A phenylalanine ends the chain of the Uma2 family endonuclease from Moraxella bovis, and several side chains of the starting antibody Fv gather around it. The rest of the site is a patch of loop and helix that mixes nonpolar, polar and charged groups. All structures and shifts in binding described here come from computation, not experiment.

Target sequence: MVFDKTDVKGDDIFATKPVIMFEILTHKNKHLLNAKFEHYQKIDTLQEYVLVDLNNPQILVYRKDNHWQKELLSFDDKLYLKSVDYTVKVADIYENIEF

Starting antibody: VH: QVQLQESGPGLVKPSQTLSLTCTVSAYSITDGYNWNWIRQHPGKGLEWIGYINDDGDTNYNPSLKSRVTISRDTSKNQFSLKLSSVTAADTAVYYCARLGGFMGIDSWGQGTTLTVSS VL: DIQMTQSPSSLSASVGDRVTITCRASQNVYKFFAWYQQKPGKVPKPLIYSISHLASGVPSRFSGSGSGTDFTLTISSLQPEDVATYFCHQGLRFPQTFGAGTKLELK

The predicted pose of the binder on its target:
Amino acid sequence: MVFDKTDVKGDDIFATKPVIMFEILTHKNKHLLNAKFEHYQKIDTLQEYVLVDLNNPQILVYRKDNHWQKELLSFDDKLYLKSVDYTVKVADIYENIEF
Amino acid sequence: QVQLQESGPGLVKPSQTLSLTCTVSAYSITDGYNWNWIRQHPGKGLEWIGYINDDGDTNYNPSLKSRVTISRDTSKNQFSLKLSSVTAADTAVYYCARLGGFMGIDSWGQGTTLTVSS
Amino acid sequence: DIQMTQSPSSLSASVGDRVTITCRASQNVYKFFAWYQQKPGKVPKPLIYSISHLASGVPSRFSGSGSGTDFTLTISSLQPEDVATYFCHQGLRFPQTFGAGTKLELK
Repeated sequence: MVFDKTDVKGDDIFATKPVIMFEILTHKNKHLLNAKFEHYQKIDTLQEYVLVDLNNPQILVYRKDNHWQKELLSFDDKLYLKSVDYTVKVADIYENIEF
Repeated sequence: QVQLQESGPGLVKPSQTLSLTCTVSAYSITDGYNWNWIRQHPGKGLEWIGYINDDGDTNYNPSLKSRVTISRDTSKNQFSLKLSSVTAADTAVYYCARLGGFMGIDSWGQGTTLTVSS
Repeated sequence: DIQMTQSPSSLSASVGDRVTITCRASQNVYKFFAWYQQKPGKVPKPLIYSISHLASGVPSRFSGSGSGTDFTLTISSLQPEDVATYFCHQGLRFPQTFGAGTKLELK
């Protein structure tokens, strides 16, 4: 989860004003995350929602500025987070996942 | 524990279509995972045929893609393999398997032997 | 296609021996790498996933290591029930591919 630069607070899963949310998509939580995503679209500060897929080597990105349409990033792509002007390799995201 | 069981004919004639069904119990095929077909040729290793995922999307081995269809029946919790225009080279043990990405294949079926013979 | 090259193709070892089996991928497969065990006359079963994580019920004498393209399966002290063929597997690139197998026998 990425917070507004001015609103960083400890280790809370959801800060008061999230800008970007990352969630890990597993075999157990896919339907839960679909339901949660509909609620997240109503969060005024949220600009990007990112699902890191543990079932397939791909990332799903949803952005407020394109009406939350699904964008698929393959393993060899780079993820550009427009809301914070930051780019990360998809492969590097997977290297930092711990079980 | 999830269980996978293959069913289908043991013998198929050349040029016919092989049809296999995997029945999945204790887990829904719509609740994540990729649902795979894998075969093991006599005296050879394992060959991935393809999968159907929990959303119904398919991915096939390019070497077999022109002859393969994987489909599902969610009401029976089953997924199926059709392999057309079989030859003796398609003789193998066919497995269905559940794949969880980072977790690898965590469940294999019991395997069913297909023999292609006139 | 990613070629998965296992070595050796077969080996014999005595009970109590340390056994090492290697797998080389033709490209980086990151952590999308697993080992499977197939005992004679049986179906394959999960052994190790994500390079080094033991599958459920796998004895602690098994371990996996490696990174990138070079991976190792180790049995610290061979037991009679470890007689099997061992396969490596990559799930990063399509088609998914397996090594040709390493047949392990008792001396």

Residues are numbered sequentially along each chain, without an antibody numbering scheme. Each step alters the best design so far, the incumbent, and is judged against it.

## Step 1: Heavy-chain Asn34

Changing heavy-chain Asn34 to His leaves computed binding about level. This CDR-H1 residue hydrogen-bonds to target Asn56, and histidine keeps the bond, its ring apparently standing in for the amide. Asn34 stays.

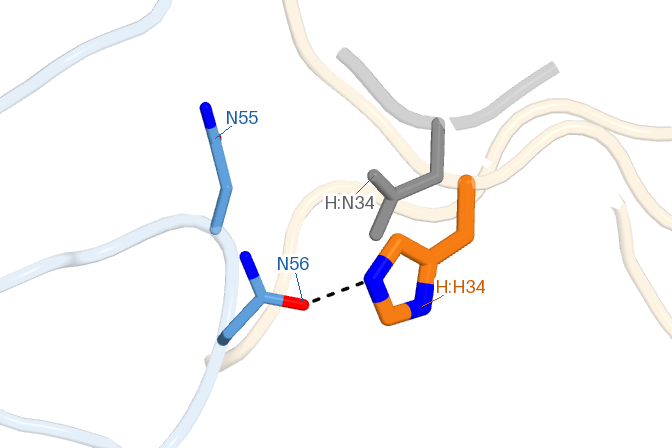
Heavy-chain Asn34 (gray) to His (orange), with target Asn55 and Asn56 in blue. Only one of the repeated predictions is pictured each time, with dashes for its possible hydrogen bonds; some don't hold up in repeat predictions, and the text doesn't count them.

## Step 2: Heavy-chain Met103

Heavy-chain Met103 to Arg, in CDR-H3, brings neither a predicted gain nor a loss. Methionine rests against target Phe99, the terminal phenylalanine, whereas arginine finds no lasting partner on the target. That contact seems dispensable here, but the incumbent is kept.

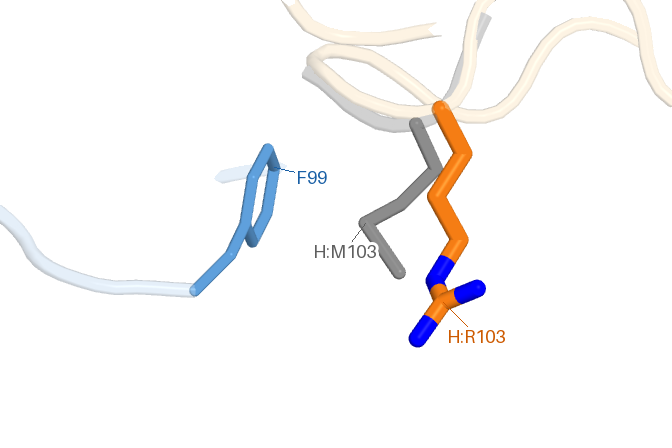
Heavy-chain Met103 to Arg, with target Phe99.

## Step 3: Light-chain Ser50

Light-chain Ser50 to Leu is expected to leave affinity much as it is. The CDR-L2 serine only grazes target Phe99, while leucine packs against it, as light-chain Lys31 now does. Heavy-chain Phe102 gains contact with target Asn56 and Pro57, but light-chain Phe32 loses Pro57. Packing appears to be redistributed without net benefit, and serine remains.

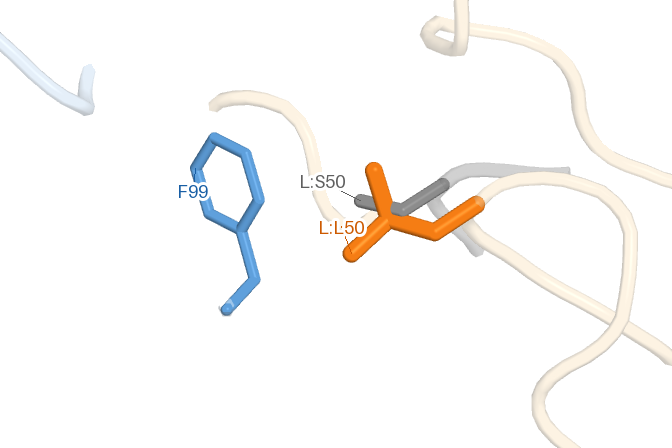
Light-chain Ser50 to Leu, with target Phe99.

## Step 4: Heavy-chain Asn53 and light-chain His53

Together, heavy-chain Asn53 to Asp and light-chain His53 to Tyr are predicted to stabilize the complex. The heavy-chain position, in CDR-H2, has no persistent target contact in either form. The light-chain residue, in CDR-L2, lies against target Phe99 before and after. Tyrosine's larger ring may suit that aromatic neighbor better, although this step cannot separate the two changes. Both enter the new incumbent.

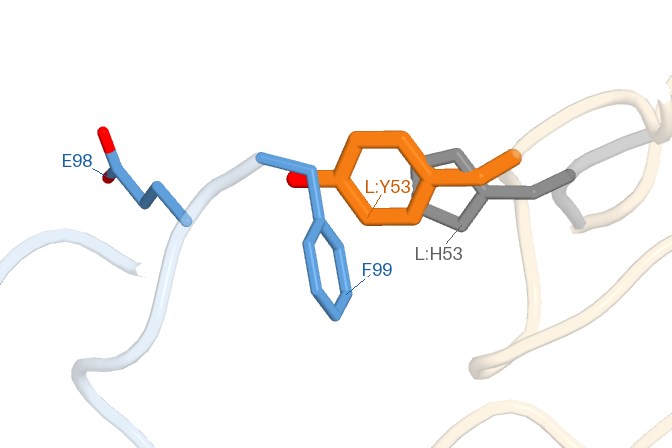
Light-chain His53 to Tyr, with target Glu98 and Phe99.

## Step 5: Heavy-chain Asn34 and light-chain Arg93

Heavy-chain Asn34 to Tyr with light-chain Arg93 to Tyr produces a large predicted loss. In the incumbent, Asn34 hydrogen-bonds to target Asn56 and the backbone of Asn55, while Arg93 in CDR-L3 forms a salt bridge with target Asp76. The altered antibody cannot be placed reliably on the target, so its contacts are unknown. Crowding at the asparagines and removal of the charge pair are both plausible causes. Neither change is kept.

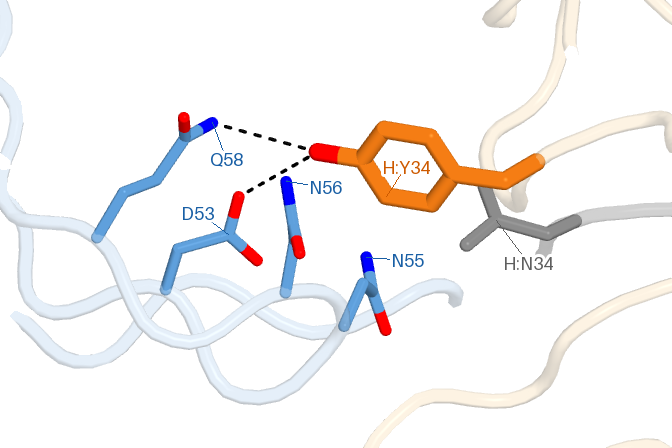
Heavy-chain Asn34 to Tyr, with target Asp53, Asn55, Asn56 and Gln58.

## Step 6: Light-chain Tyr30

On changing light-chain Tyr30 to Leu, computed binding goes down sharply. The CDR-L1 tyrosine spans target Phe75, Ala91 and Glu95; leucine meets Tyr94 and Glu95 instead. Light-chain Lys31 loses its hydrogen bond to the Glu95 backbone, heavy-chain Phe102 leaves target Tyr94, and light-chain Tyr53 leaves target Phe99.

New packing of light-chain Lys31 on Phe99 and light-chain Arg93 on Phe75 does not compensate. The broad, flat ring probably helps seat the whole interface in a way that a branched side chain cannot. Tyr30 is retained.

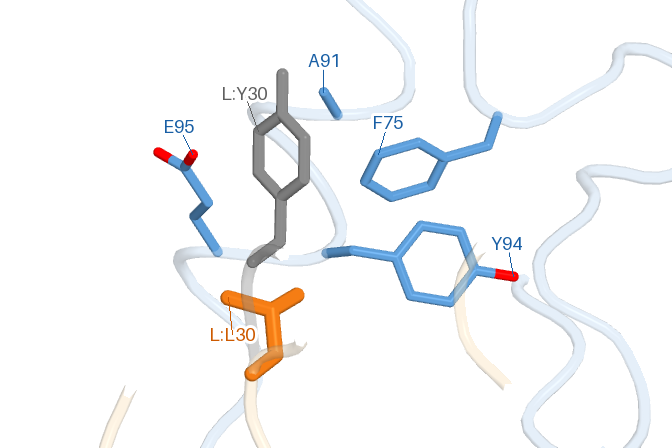
Light-chain Tyr30 to Leu, with target Phe75, Ala91, Tyr94 and Glu95.

## Step 7: Light-chain Ser50

Light-chain Ser50 to Tyr is computed to be unfavorable. Like leucine earlier, tyrosine turns a glancing approach to target Phe99 into real packing, again without benefit. The contacts do not explain the loss, though a rigid ring may be harder to accommodate here. The incumbent stands.

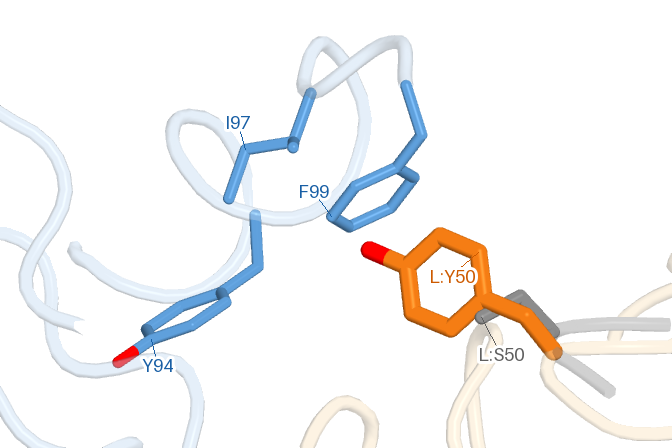
Light-chain Ser50 to Tyr, with target Tyr94, Ile97 and Phe99.

## Step 8: Heavy-chain Asn34 and Phe102

Combining heavy-chain Asn34 to Ser with heavy-chain Phe102 to Val is expected to reduce affinity. Serine gives up the hydrogen bonds to target Asn55 and Asn56 and scarcely reaches the latter. In CDR-H3, Phe102 sits among target Leu54, Tyr94, Ile97 and Phe99, its backbone hydrogen-bonded to that of Leu54. Valine preserves this bond and the packing on Leu54 and Phe99, but misses Tyr94 and Ile97.

Light-chain Lys31 also loses its bond to the target Glu95 backbone. Either shortened side chain could be responsible, and both are set aside.

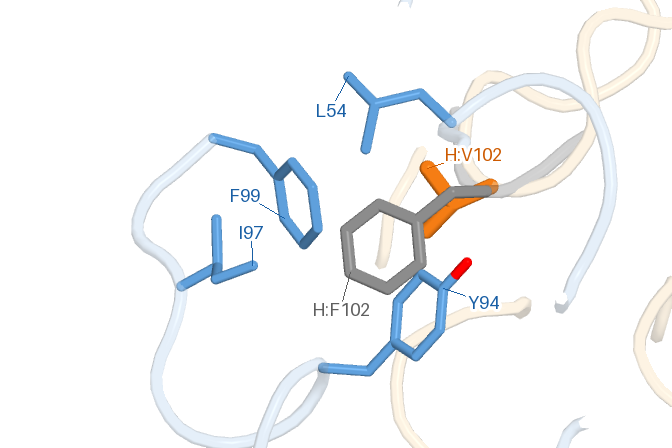
Heavy-chain Phe102 to Val, with target Leu54, Tyr94, Ile97 and Phe99.

## Step 9: Heavy-chain Asp57 and light-chain Tyr53

Heavy-chain Asp57 to Asn, paired with light-chain Tyr53 to Lys, is computed to be roughly neutral. Position 57 in CDR-H2 holds no stable target contact either way, and lysine merely brushes target Phe99, where tyrosine packs. Either that packing matters little in this design or the other change offsets its loss. The pair is not adopted.

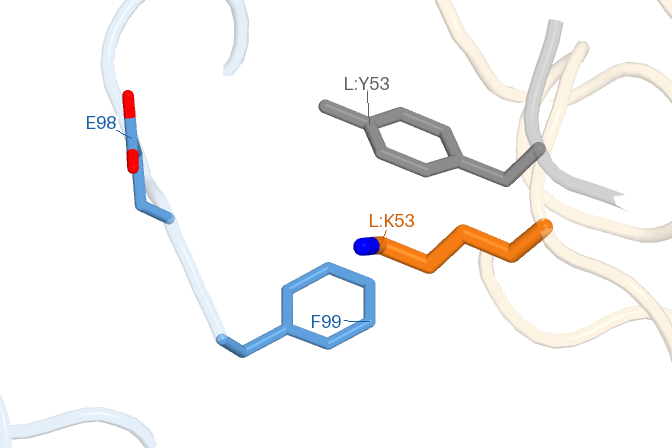
Light-chain Tyr53 to Lys, with target Glu98 and Phe99.

## Step 10: Heavy-chain Gly100

Heavy-chain Gly100 to Pro is predicted to destabilize the complex. Both residues only skim target Leu54 and Asn55, but elsewhere light-chain Tyr53 loses its packing on target Phe99. Proline adds bulk and restricts the backbone, so it may reshape CDR-H3 enough to shift the fit. Glycine stays.

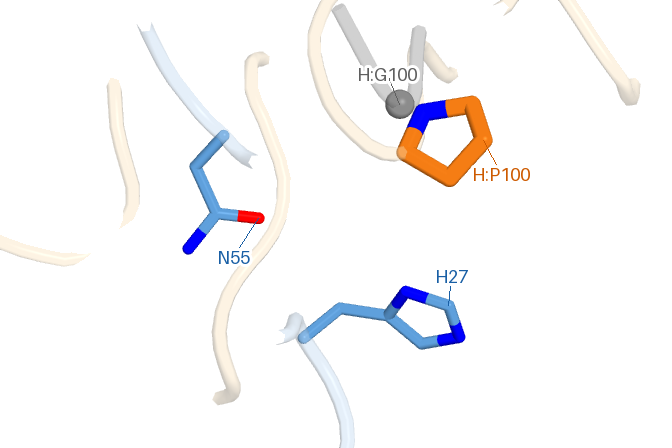
Heavy-chain Gly100 to Pro, with target His27 and Asn55.

## Step 11: Heavy-chain Asp54 and light-chain Tyr53

With heavy-chain Asp54 to Lys and light-chain Tyr53 to His, computed binding goes down. Asp54 in CDR-H2 forms a salt bridge with target Lys30; its replacement carries the same charge as that partner and makes no lasting target contact. The restored histidine still lies against target Phe99. Charge reversal is a likely cost, but the smaller ring may contribute, and both changes are dropped.

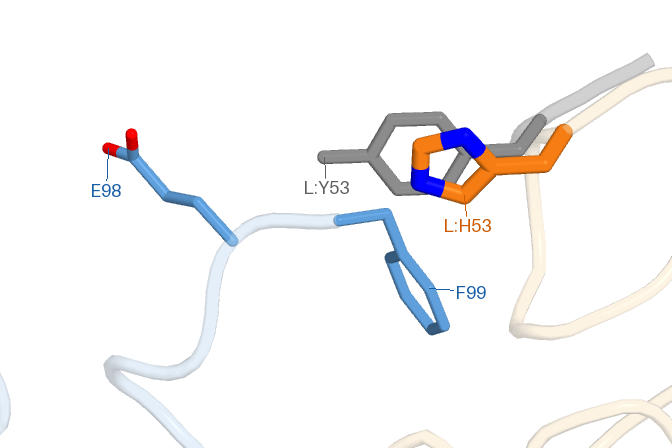
Light-chain Tyr53 to His, with target Glu98 and Phe99.

## Step 12: Heavy-chain Leu99

Heavy-chain Leu99 to Gly yields a large predicted gain. Neither residue makes a sustained contact with the target, so direct interactions offer no explanation. Removing the side chain may relieve crowding or free the CDR-H3 backbone, letting heavy-chain Phe102 and Met103 settle more comfortably. This design becomes the incumbent.

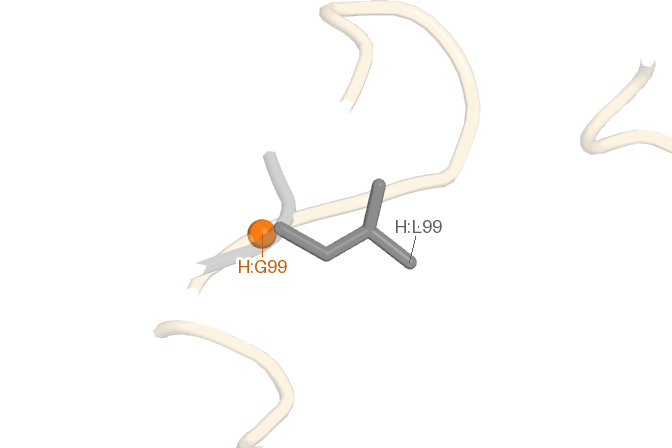
Heavy-chain Leu99 to Gly, with no target residue near enough to show.

## Step 13: Heavy-chain Gly100 and light-chain Ser50

Heavy-chain Gly100 to Leu plus light-chain Ser50 to Val is computed to be strongly unfavorable. Each turns a marginal contact into packing, leucine against target Asn55 and valine against target Phe99. However, heavy-chain Phe102 loses its backbone hydrogen bond with target Leu54, and the light-chain framework residue Tyr49 parts from Phe99. Added bulk at one or both positions seems to displace more valuable interactions. The small residues are retained.

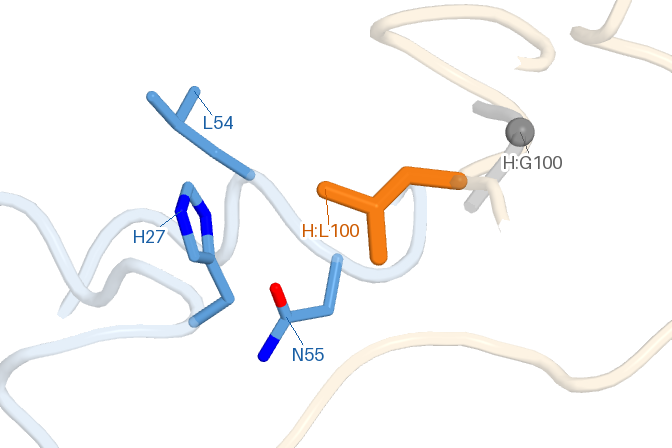
Heavy-chain Gly100 to Leu, with target His27, Leu54 and Asn55.

## Step 14: Light-chain Phe32

Light-chain Phe32 to Met is expected to reduce affinity greatly. The CDR-L1 ring bridges target Pro57, Phe75 and Tyr94, whereas methionine holds only Pro57. Nonpolar character alone appears insufficient: a slender, flexible chain does not cover the surface that a ring does. Phe32 remains.

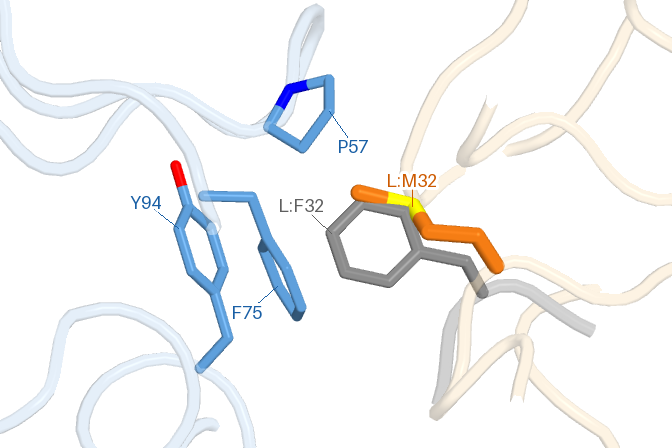
Light-chain Phe32 to Met, with target Pro57, Phe75 and Tyr94.

## Step 15: Light-chain Tyr53

Made alone, light-chain Tyr53 to Lys gives a predicted loss. In the present incumbent, tyrosine packs against target Phe99 and also hydrogen-bonds to its backbone and to target Glu98. Lysine keeps only a faint touch on Phe99. The contrast with step 9 may arise because tyrosine now has more to lose, or because the accompanying change there masked the cost. Tyrosine is kept.

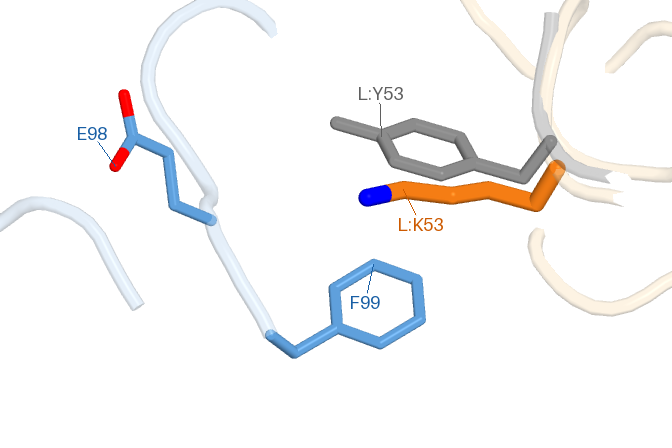
Light-chain Tyr53 to Lys, with target Glu98 and Phe99.

## Step 16: Light-chain Gly91 and Phe94

Light-chain Gly91 to Ile and light-chain Phe94 to Leu are together predicted to destabilize the complex severely. Neither CDR-L3 position engages the target steadily, before or after. Heavy-chain Gly101 gains a hydrogen bond between its backbone and that of target Asn55, while heavy-chain Met103 loses its packing on target Leu54. These shifts hardly account for so large an effect; disturbed packing between the antibody's own loops is one possibility. The incumbent is unchanged.

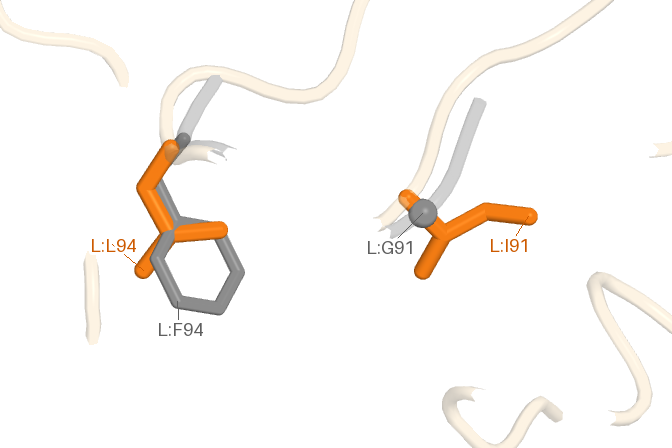
Light-chain Gly91 to Ile and Phe94 to Leu, with no target residue near enough to show.

## The resulting design

The best design is the one from step 12, carrying heavy-chain Asn53 to Asp, heavy-chain Leu99 to Gly and light-chain His53 to Tyr. Its computed binding is far better than that of the starting antibody, and its interface is predicted with confidence.

Final antibody: VH: QVQLQESGPGLVKPSQTLSLTCTVSAYSITDGYNWNWIRQHPGKGLEWIGYIDDDGDTNYNPSLKSRVTISRDTSKNQFSLKLSSVTAADTAVYYCARGGGFMGIDSWGQGTTLTVSS VL: DIQMTQSPSSLSASVGDRVTITCRASQNVYKFFAWYQQKPGKVPKPLIYSISYLASGVPSRFSGSGSGTDFTLTISSLQPEDVATYFCHQGLRFPQTFGAGTKLELK

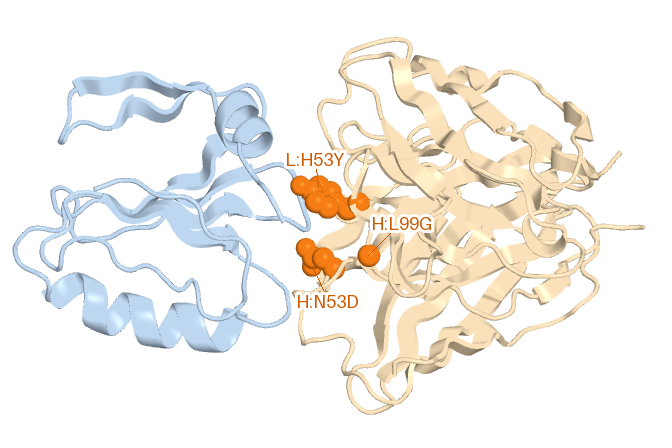
The final complex, with the target pale blue, the antibody pale orange and the side chains that differ from the start as orange spheres.

## What the target asks of a binder

The predictions favor aromatic rings across the target's nonpolar surface. The clearest cases are light-chain Tyr30, over target Phe75, Ala91 and Glu95, and light-chain Phe32, over target Pro57, Phe75 and Tyr94. At the target's terminus they favor light-chain Tyr53, which combines packing with hydrogen bonding. Heavy-chain Phe102 joins extensive packing to a backbone bond with target Leu54, though its ring is tested only in a paired change.

Around this core, the favored design keeps complementary polar groups: heavy-chain Asp54 and Asp55 at target Lys30, light-chain Arg93 at target Asp76, and heavy-chain Asn34 at target Asn56, where histidine serves about equally. Support for the charge pairs comes only from modelled contacts and combined changes.

The predictions also favor glycine at heavy-chain positions 99 and 100, probably for the sake of loop shape. They argue against trading the central rings for nonaromatic chains and, less directly, against reversing the charge opposite target Lys30 or altering light-chain Gly91 and Phe94 together. Enlarging light-chain Ser50 adds contact with target Phe99 in every variant tried, yet none of those designs shows a predicted gain.